# Side-chain swaps in a minibinder against a Rufibacter nuclease

The target was a nuclease from Rufibacter, or possibly one domain of it: MEDILSKLEEAAQGLWVMSETDAALEVVNIGAVYQNGFSAEILVQLLELPSSKPVEIQEVTYFFRNMTSVREGASEEKVLEAKRFQELVELLSSQLKDVKAYRVGQTRIDAYLLGWTSDGQLAGLKTQLVET

The starting design was a 93-residue minibinder: QSLLDILKEILEIQAQILEKRGMSGVEGVERLLKNAGSNEKLYIIAAEQIAVDIGASSEAQAAAEALFDAKTEKDKKKYAEELKQALKRELNN

Modelled complex:
């Protein structure tokens, strides 16, 4: 049963992660990955990428820090969008164990927001960033 | 005996070692065995990690690394069998 993945899909629908490009958030399920000792190196192996591929690990709250905050005077649309991102972060953090943001690559970054479901699946969300 | 059967036996032995030594990871192995199906790569990666975690003999750790690196099913079976036998020694100590 993948109820959390359905919840993530609904929560993320219509949200765009903005960098030098805009990208949607897509549900991803890596599979029943053994949790103890998991590392960025193992993630790179699972993604079938070269072992030299750089990965930066962030807390999910930090990854979304610019999407969950609003300045005073922000439009109602911006406030609602930030609230949706806040709810998304809360859903990721409460429903997945040991959830982290894995930023794979440089300049063109595949960002994986991953943790373990209650039935032991390494899963979450994927998006893309362009940062120069 | 299929490679998948050998891999599952390895993980079962490793869970027994973890449990006997009071180490964490038994539940994770059980979830892997229940949910990984026929995805051999998930078992192979876990077997290497657990071999390191339990401080298995150099022979066991070398077999786990060779299993990961192996390209053919014949070689994978060879190294999986070597790993299994080395871990049986660990369990009995």
């Amino acid at each position: 049963m993948e109820d959390i993945l359905s919840k993530l899909e609904e929560a993320a629908q219509g949200l765009w992660v903005m960098s030098e490009t805009d990208a949607a958030l897509e549900v991803v399920n890596i599979g029943a990955v053994y949790q103890n000792g998991f590392s960025a190196e193992i993630l790179v192996q699972l993604l079938e990428l070269p072992s030299s591929k750089p990965v930066e690990i962030q807390e999910v709250t930090y990854f979304f820090r610019n999407m969950t905050s609003v300045r005073e005077g922000a439009s109602e649309e911006k406030v609602l969008e930030a609230k949706r991102f806040q709810e998304l972060v809360e859903l990721l953090s409460s429903q997945l164990k040991d959830v982290k943001a894995y930023r794979v690559g440089q300049t063109r970054i595949d960002a994986y927001l991953l943790g373990w479901t209650s039935d032991g699946q390494l899963a979450g969300l994927k998006t893309q960033l362009v940062e120069t | 005996q299929s490679l998948l059967d050998i891999l599952k036996e390895i993980l079962e032995i490793q869970a027994q070692i973890l449990e006997k030594r009071g180490m964490s990871g038994v539940e994770g192995v059980e979830r892997l065995l229940k949910n990984a199906g026929s995805n051999e790569k998930l078992y192979i990666i876990a077997a290497e990690q657990i071999a390191v975690d339990i401080g298995a003999s150099s022979e066991a750790q070398a077999a786990a690394e060779a299993l990961f690196d192996a390209k053919t099913e014949k070689d994978k079976k060879k190294y999986a069998e070597e790993l299994k036998q080395a871990l049986k020694r660990e369990l009995n100590n």

The site combined a target loop, A32 to F38, with a helix bearing E41, I42, Q45 and L46, and a further patch from S118 to Q121. All structures and outcomes were computed rather than measured, with each swap judged by how a predictive model rated the interface. Each mutant was built on and compared with the baseline, the best design up to that point.

## L42A

L42A left the modelled interface about level. The binder's leucine had rested against target A32 and V33, whereas alanine only grazed A32. Binder L32 picked up a contact with target V33, which may have compensated. The starting design remained the baseline.

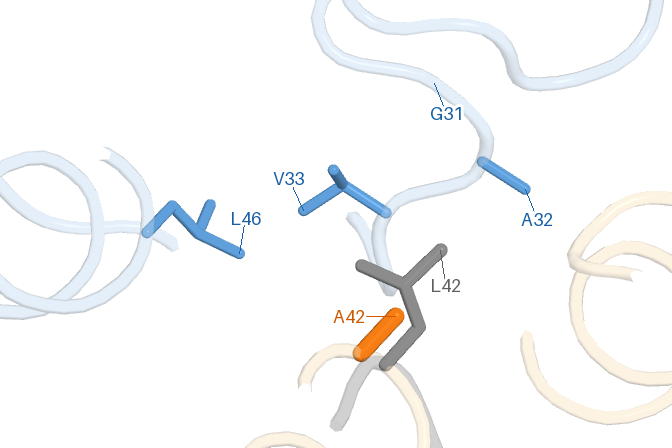
L42A beside target G31, A32, V33 and L46, with the old side chain gray, the new one orange and target residues blue. Only one of the repeated predictions is pictured each time, with dashes for its possible hydrogen bonds; the text counts only contacts that most of the models share.

## K41R and I50Y

With K41R and I50Y, the modelled interface deteriorated sharply. Binder K41 had hydrogen-bonded to the backbone of target Q45, and I50 had lain against target Y34. The mutant could not be placed reliably on the target, and neither swap could be blamed alone.

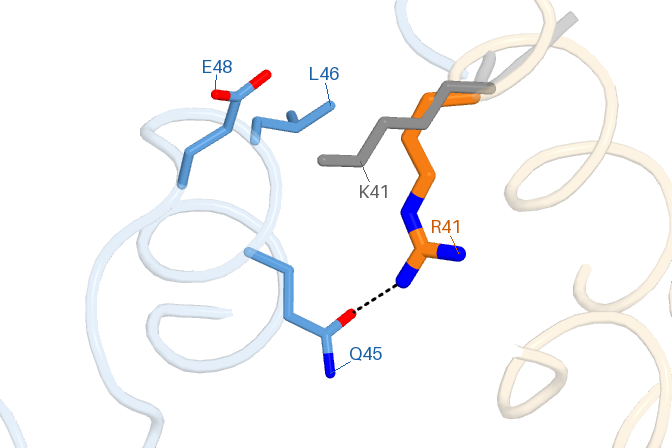
K41R with target Q45, L46 and E48.

## E48F

The E48F mutant outperformed the start in silico and became the baseline. Neither side chain at this helix 3 position touched the target consistently, but binder Q49 gained a hydrogen bond to the backbone of target Y34. The benefit may therefore have been indirect.

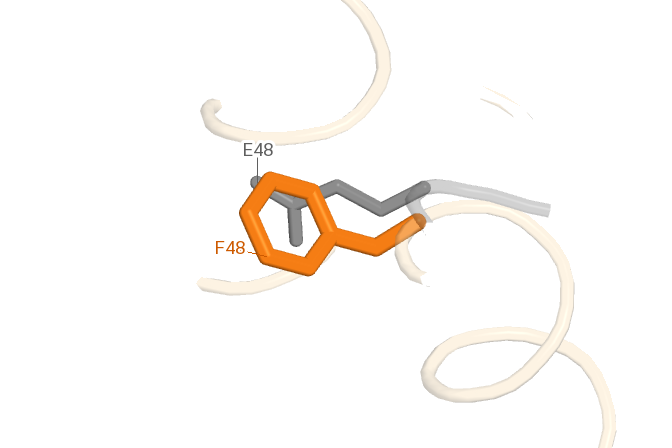
E48F, with no target residue near enough to be drawn.

## I50W

I50W underperformed badly in silico. Isoleucine had packed against target Y34, and with tryptophan no dependable binding arrangement emerged. Both mutants carrying an aromatic residue here had fared alike, suggesting too little room for a large ring beside the target's tyrosine.

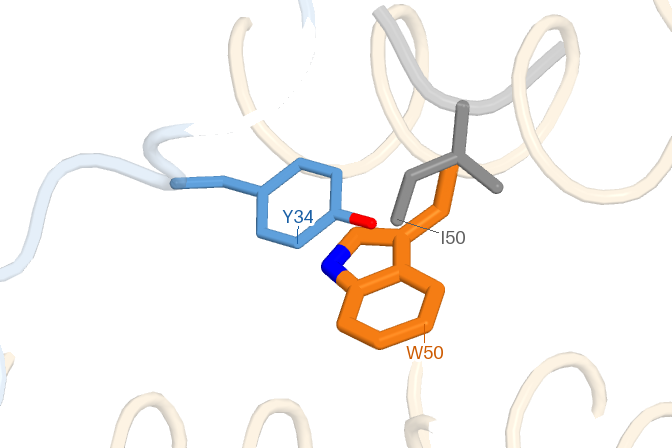
I50W beside target Y34.

## L42V

The modelled interface deteriorated with L42V. Leucine had sat against target G31 and A32, while valine only brushed A32, V33 and L46, and binder L32 gained packing with target A32. Since the still smaller alanine had been tolerated in the starting design, lost bulk alone did not explain the result.

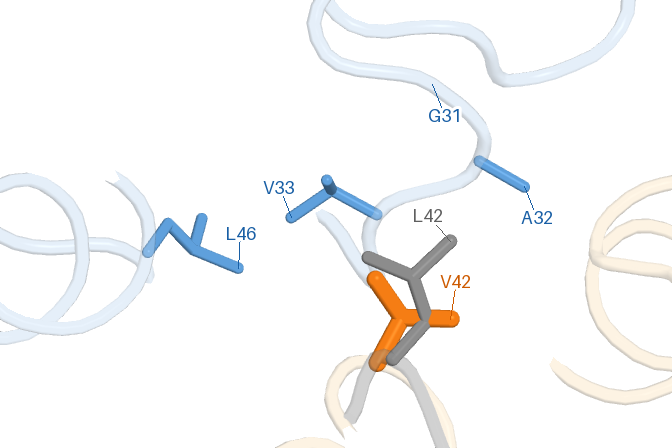
L42V among target G31, A32, V33 and L46.

## V29L

V29L, in helix 2, underperformed in silico. Valine had packed against target Y34, but leucine scarcely reached it. Binder L32 took up contact with that ring, while binder Q49 lost its packing with target I42, so the longer side chain may have shifted its neighbours.

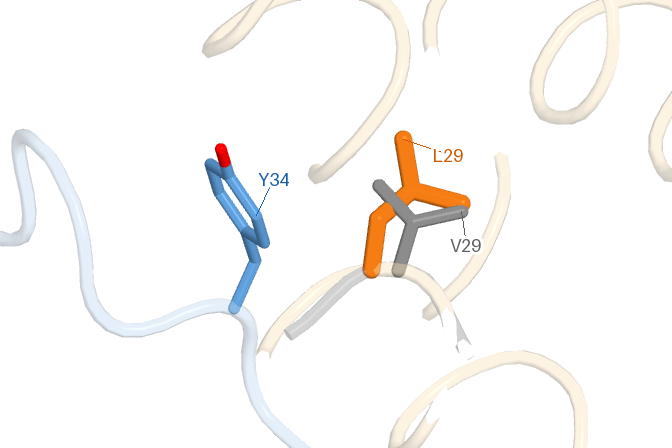
V29L next to target Y34.

## E65R

E65R improved the modelled interface greatly and was carried forward. The glutamate in helix 4 had lacked a steady partner, whereas arginine formed a salt bridge with target E41. New packing also joined binder I45, F48 and D53 to target Q45, I42 and Y34, respectively. Pairing opposite charges plausibly helped seat the binder across the site.

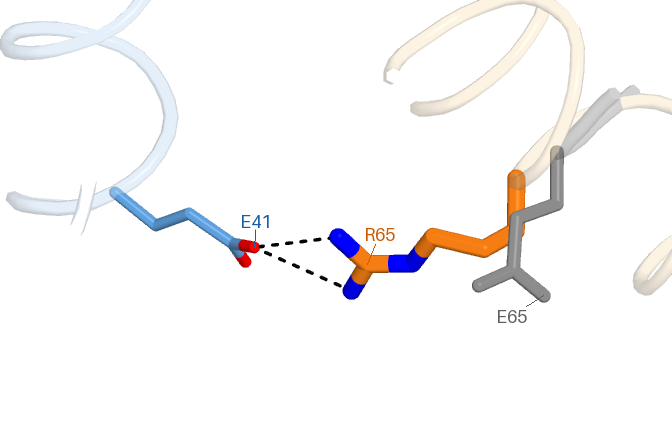
E65R with target E41.

## N35Q

N35Q made no appreciable difference in silico and was not kept. Asparagine in helix 2 had skimmed target A32, D119 and Q121, and the longer glutamine hydrogen-bonded to Q121. Two losses may have offset this: binder K41's bond to the target L46 backbone, and binder D53's packing against target Y34.

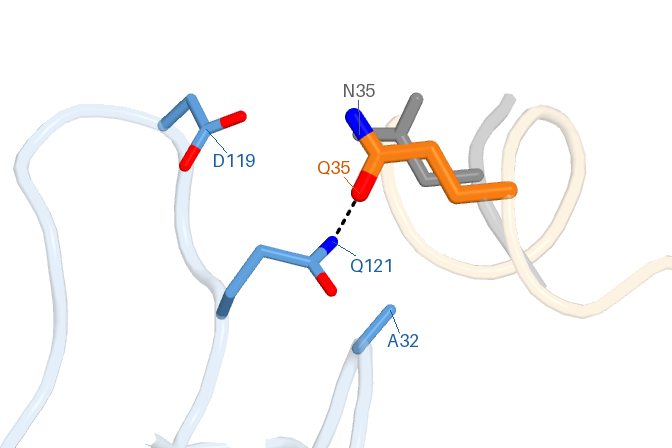
N35Q near target A32, D119 and Q121.

## K41R and F68Y

Together, K41R and F68Y underperformed the baseline in silico. Lysine had packed against target L46, bonded to its backbone and formed a salt bridge with target E48. Arginine instead bonded to the target Q45 backbone and merely packed against E48. At binder position 68, tyrosine retained contact with target I42 and Q45 but lost the E41 contact and the backbone hydrogen bond to Q45. Binder F48, Q49 and D53 also lost contacts, and neither swap's share could be isolated.

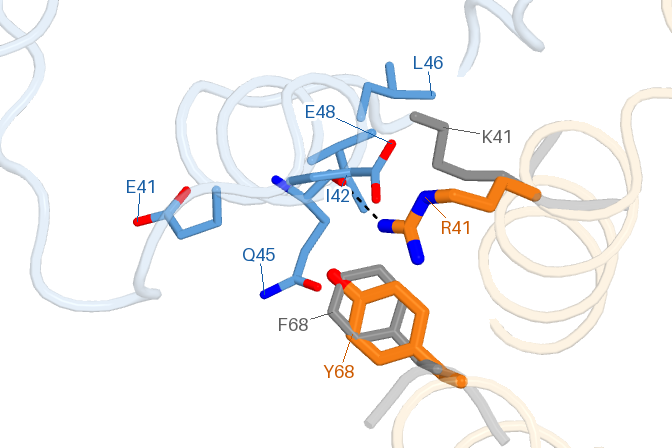
K41R and F68Y with target E41, I42, Q45, L46 and E48.

## F68H

F68H caused a large deterioration of the modelled interface. Phenylalanine had covered target E41, I42 and Q45, whereas histidine offered only a hydrogen bond to Q45. Binder I45 and F48 lost their packing with target I42, and Q49 lost its bond to target Y34, although binder A46 gained contact with that tyrosine. The smaller, more polar ring probably suited this helical surface poorly.

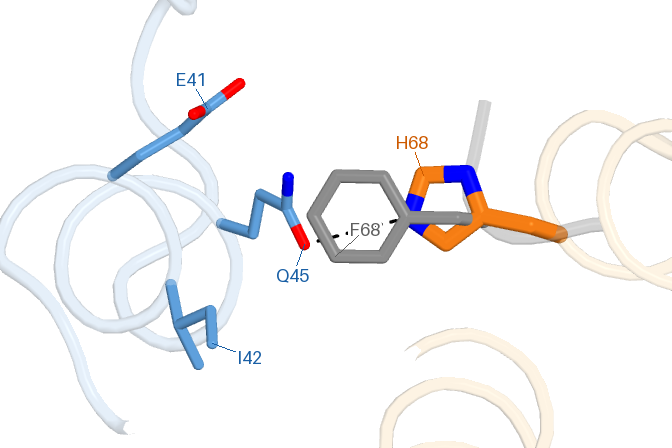
F68H beside target E41, I42 and Q45.

## G28N and D53H

The mutant combining G28N and D53H underperformed in silico. Asparagine packed against target Y34, which glycine had hardly touched. Binder D53 had both packed against and hydrogen-bonded to target Y34 and N36, but histidine kept only the Y34 bond and the N36 packing. That thinner network was a possible cause, though G28N could also have contributed.

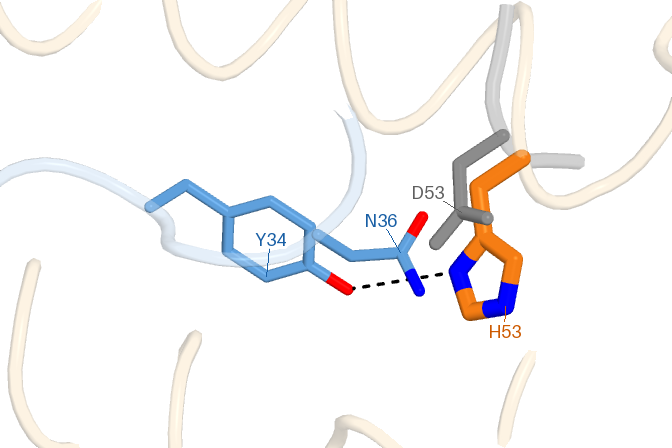
D53H with target Y34 and N36.

## L32V and I45V

The modelled interface improved with L32V and I45V, and both entered the baseline. Binder V32 settled against target Y34, where leucine had only brushed A32 and Y34. V45 preserved isoleucine's contacts with target I42, Q45 and L46, while binder K41 lost its bond to the L46 backbone. Smaller hydrophobic residues may have fitted more comfortably, but the credit belonged to the pair.

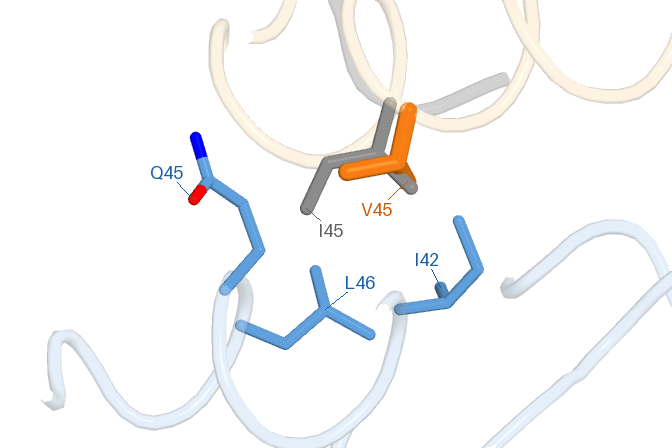
I45V against target I42, Q45 and L46.

## V45Y and A46E

V45Y with A46E underperformed by a wide margin in silico. Binder V45 had rested on target I42, Q45 and L46, and A46 had lightly touched target Y34. No reliable complex was predicted for the mutant. Crowding by tyrosine, a charge in nonpolar surroundings, or both could have been responsible.

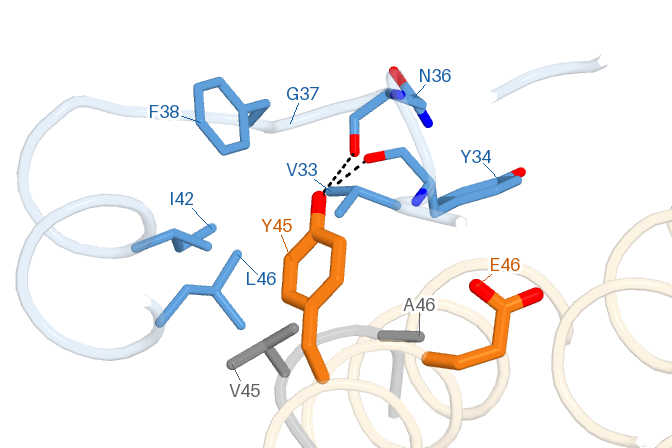
V45Y and A46E with target V33, Y34, N36, G37, F38, I42 and L46.

## R31Y

R31Y roughly matched the baseline in silico and was not retained. Arginine in helix 2 had made glancing contacts with target A32, S118, D119 and G120. Tyrosine packed against A32, D119 and G120 and hydrogen-bonded to Q121 and the D119 backbone. The contacts did not explain why this brought no gain.

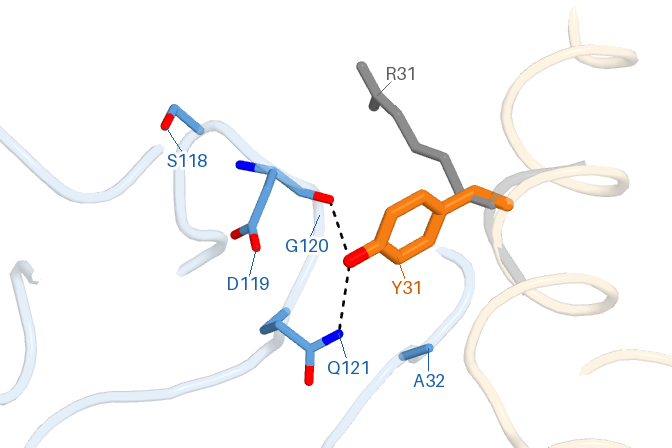
R31Y near target A32, S118, D119, G120 and Q121.

## V32I

After V32I, the modelled interface held steady, and valine stayed. Isoleucine maintained the packing against target Y34 and added target A32, suggesting that either beta-branched residue served here.

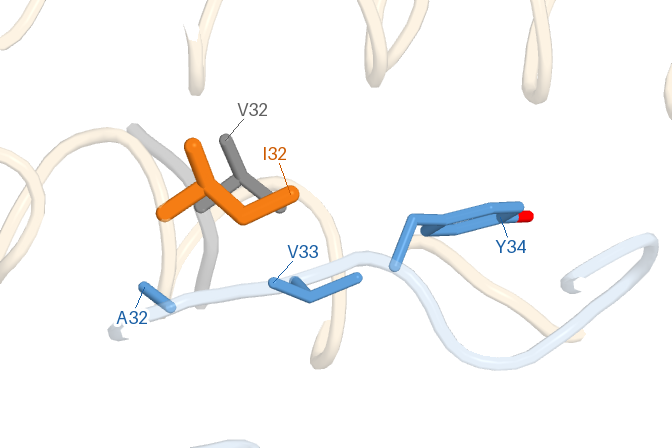
V32I beside target A32, V33 and Y34.

## A36M

A36M, in a binder loop, performed on a par with the baseline in silico and was not adopted. Methionine turned alanine's faint contact with target A32 into packing, apparently to little effect.

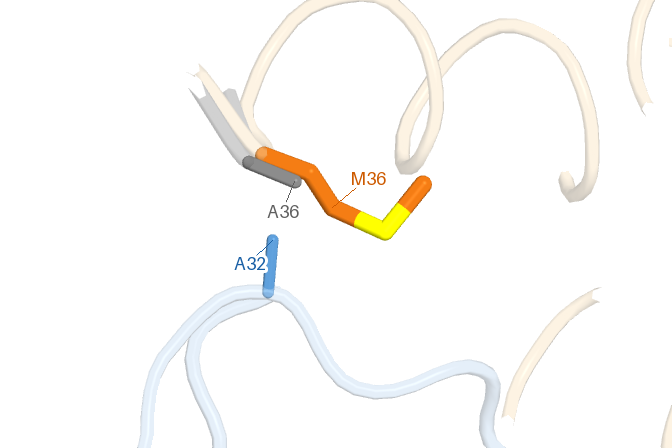
A36M with target A32.

## The final design and what the target wanted

The best design carried L32V, I45V, E48F and E65R. It far outperformed the start in silico, and its interface was predicted with confidence.

Its sequence was: QSLLDILKEILEIQAQILEKRGMSGVEGVERVLKNAGSNEKLYIVAAFQIAVDIGASSEAQAAARALFDAKTEKDKKKYAEELKQALKRELNN

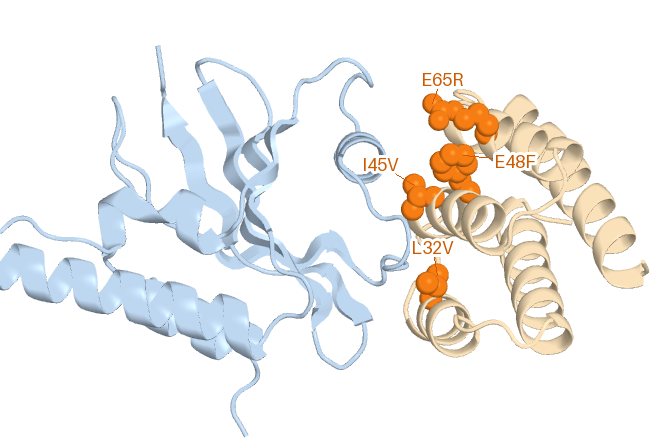
The final complex, with the target pale blue, the binder pale orange and side chains that differ from the start as orange spheres.

Along the target helix, the predictions favored nonpolar binder residues: a compact valine at 45 and phenylalanines at 48 and 68, all meeting target I42. They also favored a positive charge at binder position 65, opposite target E41, and retained K41 against target L46.

At the target loop, they favored modest aliphatic side chains at binder positions 32 and 50 against target Y34, with the binder's polar Q49 and D53 hydrogen-bonding to target Y34 and N36. Binder L42 covered target G31 and A32, although extra contacts around target A32 and Q121 brought no predicted gain.

The predictions argued against binder W50, H68, V42 and L29 individually, and against the pairs R41/Y50, R41/Y68, N28/H53 and Y45/E46. Overall, they favored close nonpolar packing without crowding, supported by hydrogen bonds to the loop and a complementary charge beside the helix.